Mutating a minibinder against a Kurthia AraC effector-binding domain

The target, from a Kurthia AraC effector-binding domain-containing protein: MQTRVQEVKDFVISGLKIHECKTDDISEQWEELAEVLEDYDVQHDVLYGVFVDLTDDGIRYLAGIKEDYMPEDVPTESVSIASGKYLVGELSSINDLEKAFRELSSHQDYIHRPGISFEKYKGKALDQIEVWVPIE

The starting minibinder, 63 residues long: SDEEIAEELLEMAREEMRELRRRMEEEGPGGLSPIEIIAHISIIFVYIMRAIYYYRRARRRQQ

Backbone model:
Amino acid sequence: MQTRVQEVKDFVISGLKIHECKTDDISEQWEELAEVLEDYDVQHDVLYGVFVDLTDDGIRYLAGIKEDYMPEDVPTESVSIASGKYLVGELSSINDLEKAFRELSSHQDYIHRPGISFEKYKGKALDQIEVWVPIE
Amino acid sequence: SDEEIAEELLEMAREEMRELRRRMEEEGPGGLSPIEIIAHISIIFVYIMRAIYYYRRARRRQQ
Repeated sequence: MQTRVQEVKDFVISGLKIHECKTDDISEQWEELAEVLEDYDVQHDVLYGVFVDLTDDGIRYLAGIKEDYMPEDVPTESVSIASGKYLVGELSSINDLEKAFRELSSHQDYIHRPGISFEKYKGKALDQIEVWVPIE
Repeated sequence: SDEEIAEELLEMAREEMRELRRRMEEEGPGGLSPIEIIAHISIIFVYIMRAIYYYRRARRRQQ
């Protein structure tokens, strides 16, 4: 896994509905998002998976795109991604997922900032996978 | 204990990784859509995020 530090200006991710998630709910959320994007012929090039809130009971998760790309007549829920520095992990293999995320979350060279972590899926086949964690 | 919950969540992540690998091997190139692959990856990350939450909570309670 390769890493970099990147600063971002705040932006907003819109998706269909923020779910308290069990495993099956995440798959349904991605499939529903894909159907809406296809039905409306939405021009987008990046998909986001947002870890909105982590609690004792579960995780609240949002599959989405930048709000500017979402049609106005689609009912949506939105999450703001805070401006600041992020430690970005570029994933090369599914075999590396657990190790990669543990390294990003416990990286000793960086002080982790409270805030929302997210997945970013890029490229023609959506096969360029990044995990973004907020740092100070 | 919070550590036991975290370990169980990591095992669930590993099970999901094995299932994704199995499907990719059985279906071959182009067998799974990008959305199907992303859904598996997202589930794996959710389990890992939950595990880290419980490990951090366990460490806070040990202090």

The site on the target combines aromatic and aliphatic side chains, including W30, F51, Y61, L97 and Y121, with acidic ones such as D56 and E119. The binder lays its second helix across this surface, while its first helix meets the target around I94 and L97. All structures and binding outcomes here come from computation, and none has been measured. Each mutant is compared with the working design, meaning the best so far, beginning with the starting sequence.

1. I44→W, in the binder's second helix, is predicted to be neutral. The isoleucine rests against target L97, whereas the tryptophan meets target S27, W30 and E31, with the binder sitting differently. The large ring seems to prompt another arrangement without improving on the old one, so I44 stays.

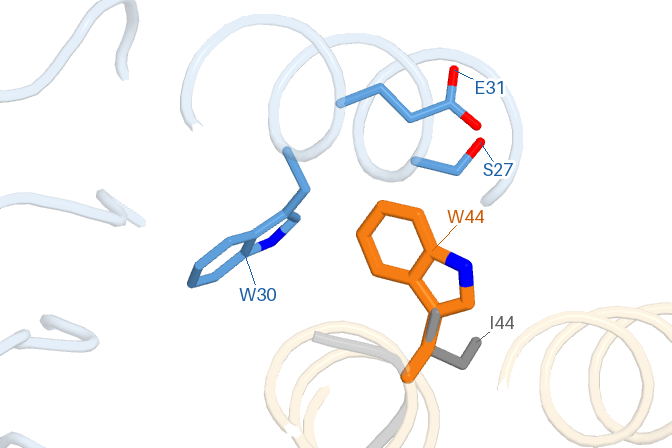
I44→W with the old binder laid onto the new pose, showing the old side chain in gray, the new in orange, and target S27, W30 and E31 in blue. In every panel, a dashed line is a polar contact in that particular model; the text counts only contacts that most of the models share.

2. Y47→N, a turn further along, leaves the binder about as likely to bind, by the model. Both side chains only graze target T23, which may be why the ring is dispensable. Binder I35 loses its contact with target E31, and the mutation is not kept.

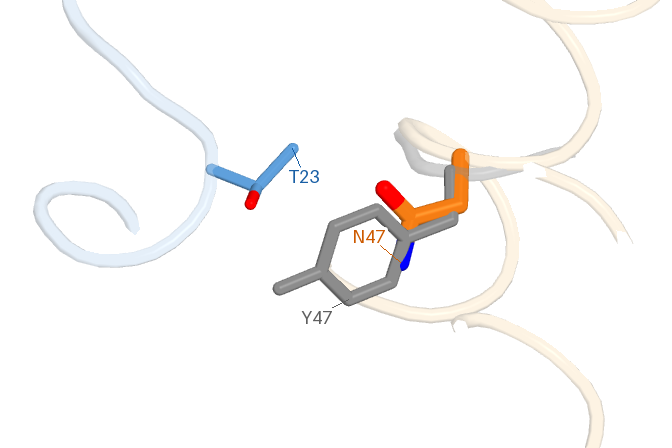
Y47→N beside target T23.

3. I41→V, also in the second helix, is predicted to be tolerated, with no gain. Valine is one carbon smaller but reaches the same target residues, L97, Y121 and I129, so the hydrophobic packing apparently survives. The working design is unchanged.

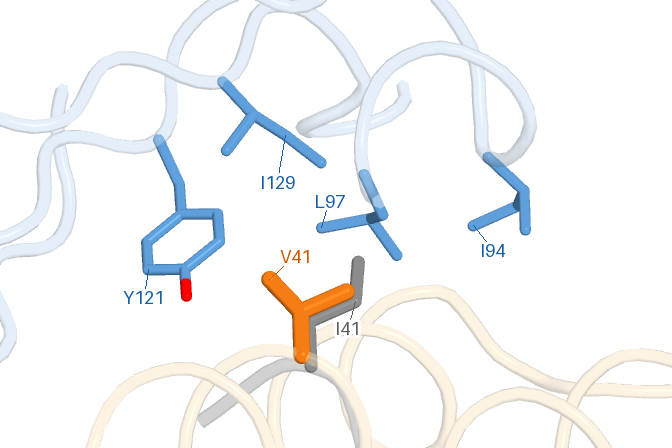
I41→V with target I94, L97, Y121 and I129.

4. I5→V in the first helix and Y54→R in the second are together predicted to be beneficial. Neither residue at position 5 touches the target consistently, and arginine, like tyrosine, hydrogen-bonds to the backbone of target D56. A positive charge may suit that acidic neighbor, but the contacts do not explain the gain, and neither mutation can be credited alone. Both enter the working design, although binder I35 loses touch with target E31.

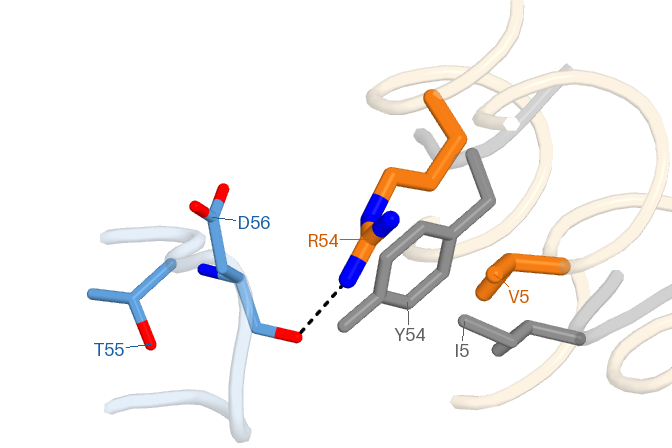
The Y54→R and I5→V mutant, with target T55 and D56.

5. F45→N, midway along the second helix, is predicted to be severely damaging. Phenylalanine fills a largely hydrophobic pocket lined by target F51, L91, L97, L104 and E119. With asparagine, the binder cannot be placed reliably, probably because a small polar amide is a poor substitute for the buried ring. F45 stays.

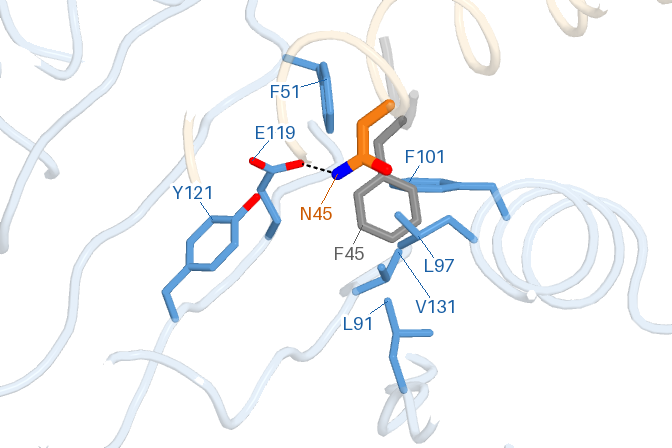
F45→N among target F51, L91, L97, F101, E119, Y121 and V131.

6. With R14→P, in the first helix, the binder is far less likely to bind, by the model. The arginine lies against target F101, while the mutant finds no convincing position on the target. Proline lacks the backbone NH needed for helical hydrogen bonding, so it plausibly disrupts the helix itself. It is discarded.

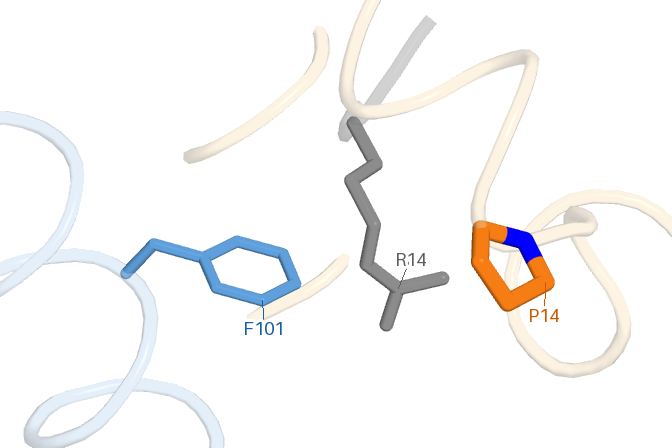
R14→P laid onto the earlier design's pose, near target F101.

7. M17→L, in the same helix, is computed to be favorable. Leucine keeps methionine's contacts with target L97 and E98 and gives up F101. Elsewhere, binder R21 gains a hydrogen bond to target N95, and binder I52 meets target S105. The shorter, less flexible side chain may help both helices settle. L17 joins the working design.

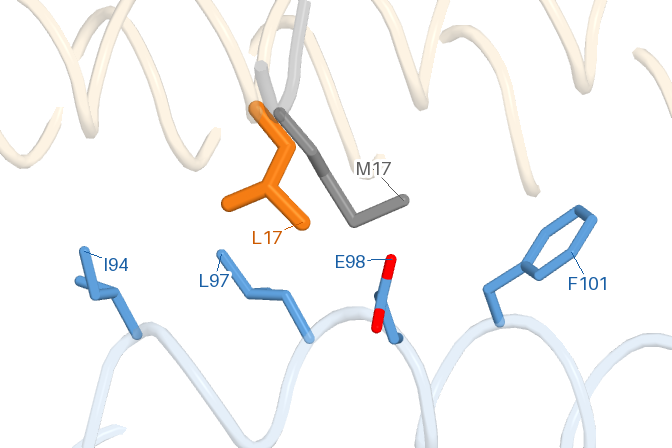
M17→L with target I94, L97, E98 and F101.

8. The I52→W mutant, altered late in the second helix, is predicted to bind worse. Isoleucine sits against target L104 and S105, while tryptophan leaves them for V133. The indole may be too bulky for the original spot, and I52 is retained.

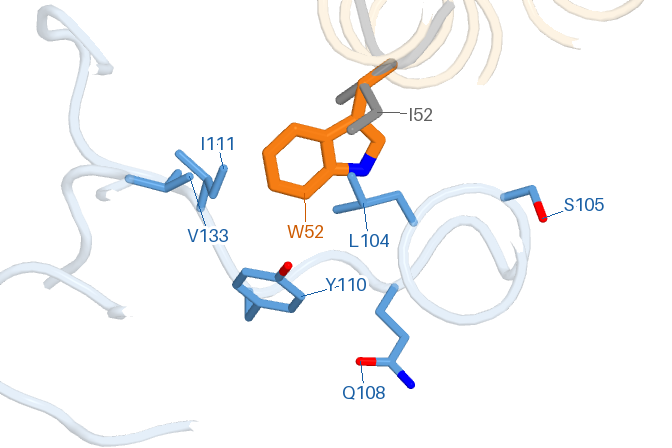
I52→W with target residues including L104, S105 and V133.

9. I38→W, early in the second helix, is predicted to be deleterious. Isoleucine nestles among target W30, Y121 and L126. Tryptophan instead contacts target F51, I59, Y61, F101, F118 and E119, hydrogen-bonding to the last, in a different binding pose. The ring probably finds room only by displacing the binder, so its new contacts bring no net benefit. I38 stays.

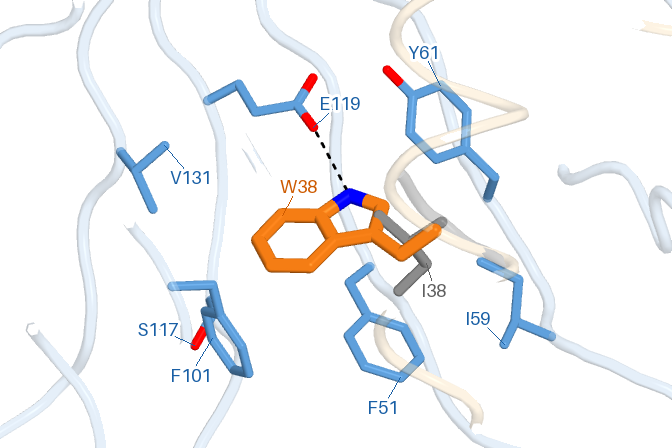
I38→W with the old binder laid onto the new pose, among target residues including F51, Y61, F101 and E119.

10. R50→L, in the second helix, is predicted to be advantageous. Arginine hydrogen-bonds to the backbone of target D57 and touches G58, whereas leucine leans on target L54. Covering a hydrophobic side chain may be worth more than a hydrogen bond that water could also supply. L50 is carried forward.

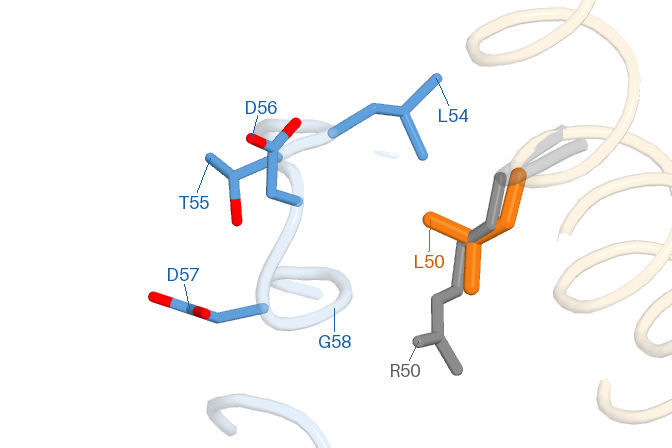
R50→L beside target L54, T55, D56, D57 and G58.

11. Y47→V is computed to be unfavorable. In the current working design, this second-helix tyrosine rests on target T23. Valine makes no lasting contact, and binder P34 parts from target L126. Since asparagine was tolerated earlier, size alone is an unlikely explanation, and valine's branching or lack of a polar tip may matter. Y47 remains.

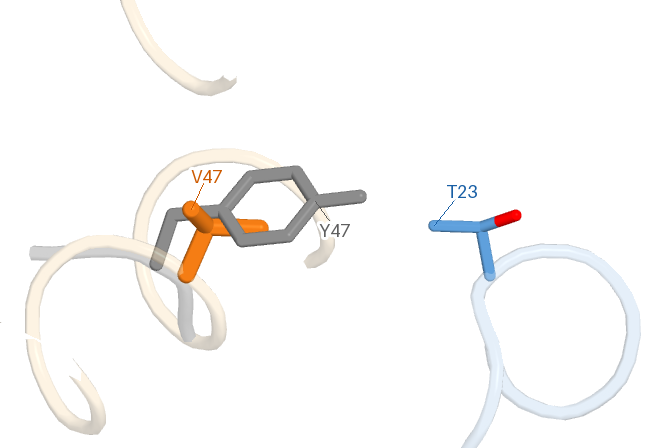
Y47→V beside target T23.

12. I41→L and I44→A, both in the second helix, are jointly predicted to be neutral. Leucine keeps target Y121 and I129 and adds I94, while alanine only brushes target L97, where isoleucine packed. Binder L17 loses target I94, and binder R54 stops packing against target D56. Gains and losses may cancel, and neither mutation is kept.

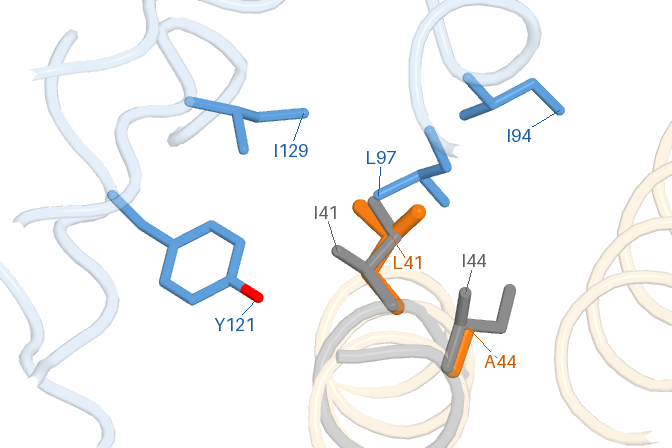
I41→L and I44→A with target I94, L97, Y121 and I129.

13. I52→D is predicted to be tolerated, making little difference. The isoleucine's packing with target F101 and S105 dwindles to a glancing contact with S105, and binder Y55 also loses target F101. Given the tryptophan result, this second-helix position seems more sensitive to bulk than to charge. The working design keeps I52.

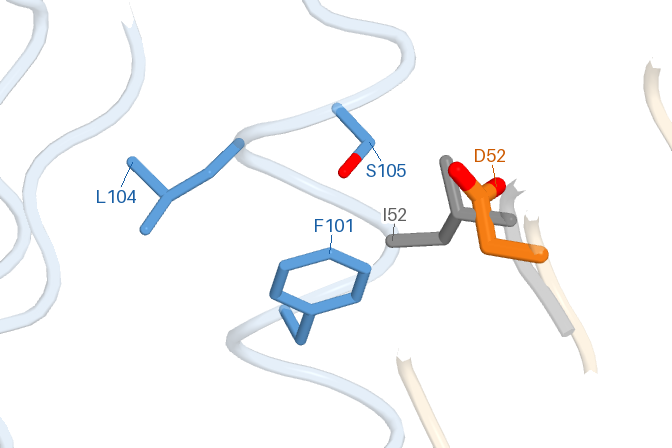
I52→D with target F101, L104 and S105.

14. S42→M, in the second helix, is predicted to be strongly deleterious. Serine hydrogen-bonds with target W30, Y61, E119 and Y121. Methionine trades that network for packing against target I26, G49, F51 and Y61, and binder V46, R54 and Y55 lose contacts too. This polar cluster appears to need a small hydrogen-bonding partner, so S42 stays.

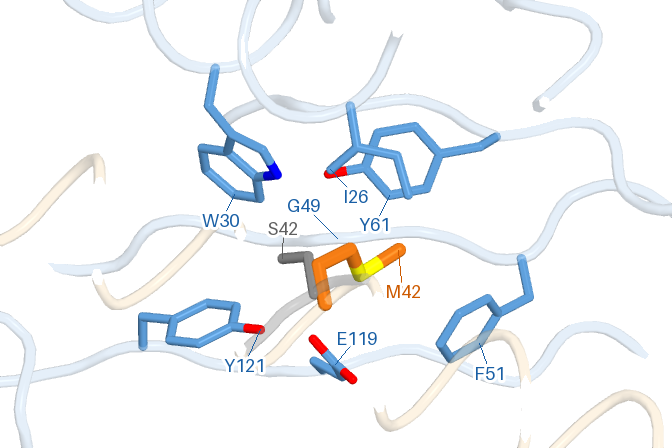
S42→M among target I26, W30, G49, F51, Y61, E119 and Y121.

15. R14→F makes the binder more likely to bind, by the model. Arginine's salt bridge to target E98 gives way to ring packing on the same residue. Binder R21 now forms a salt bridge to that glutamate, and binder L17 gains contact with it. Unlike proline, phenylalanine presumably preserves the first helix, adding packing while another arginine pairs the charge. F14 is adopted.

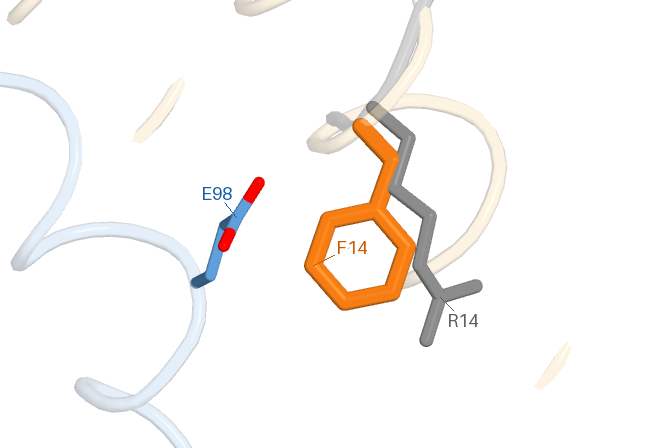
R14→F beside target E98.

16. L17→Y and A51→I, one in each helix, are together predicted to be damaging. Tyrosine adds target F101 to leucine's partners I94, L97 and E98, while position 51 leaves target F101 and just skims S105. Binder F14 and I44 gain target F101, and binder M24 gains target I94, but binder R21 loses its salt bridge and binder I52 loses target F101. Crowding is a possible cause, though either mutation could be responsible. Both are dropped.

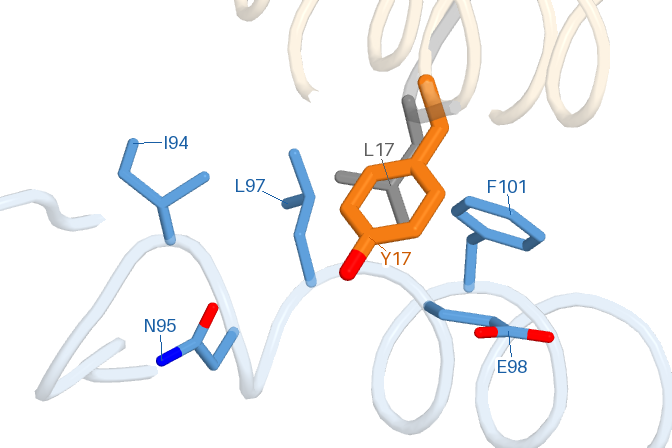
L17→Y with target I94, N95, L97, E98 and F101.

17. With R21→F in the first helix and S42→R in the second, the binder is predicted to bind far worse. Binder R21 had bonded to target N95 and E98, and binder S42 to target W30, Y61, E119 and Y121. No reliable complex emerges for the mutant. The methionine result makes bulk at position 42 a likely cause, but the two effects are not separated, and neither mutation is kept.

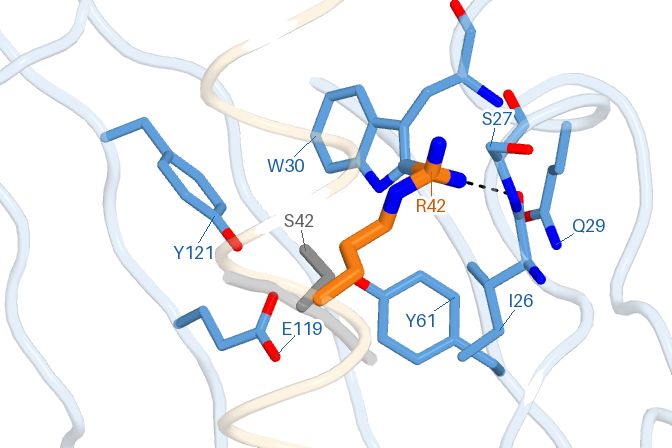
S42→R among target I26, S27, Q29, W30, Y61, E119 and Y121.

The best design carries I5→V, R14→F, M17→L, R50→L and Y54→R. It is predicted to bind far better than the start, with a confidently modelled interface.

Its sequence: SDEEVAEELLEMAFEELRELRRRMEEEGPGGLSPIEIIAHISIIFVYIMLAIYRYRRARRRQQ

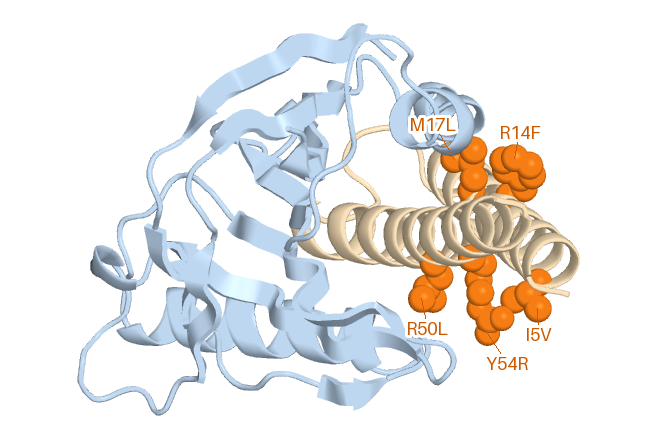
The final complex, with the target in pale blue, the binder in pale orange and side chains that differ from the start as orange spheres.

For this target, the predictions favor a hydrophobic second helix with a small polar residue at its heart. Binder S42 hydrogen-bonds to target W30, Y61, E119 and Y121, flanked by an aromatic F45 for the pocket at target F51 and L97 and a medium-sized aliphatic I38. Binder positions 41 and 44 are more forgiving of hydrophobic swaps. Further along, the predictions favor leucine at 50 against target L54. Binder R54 and R57 form salt bridges with target D56, although R54 was introduced only alongside V5.

On the binder's first helix, the favored arrangement has F14 and L17 covering the target's I94–E98 stretch, with binder R21 bonding to target N95 and E98. The changes to avoid in the binder are long side chains at 42, a small polar one at 45, proline at 14, tryptophan at 38 or 52, valine at 47, and the combination of Y17 with I51.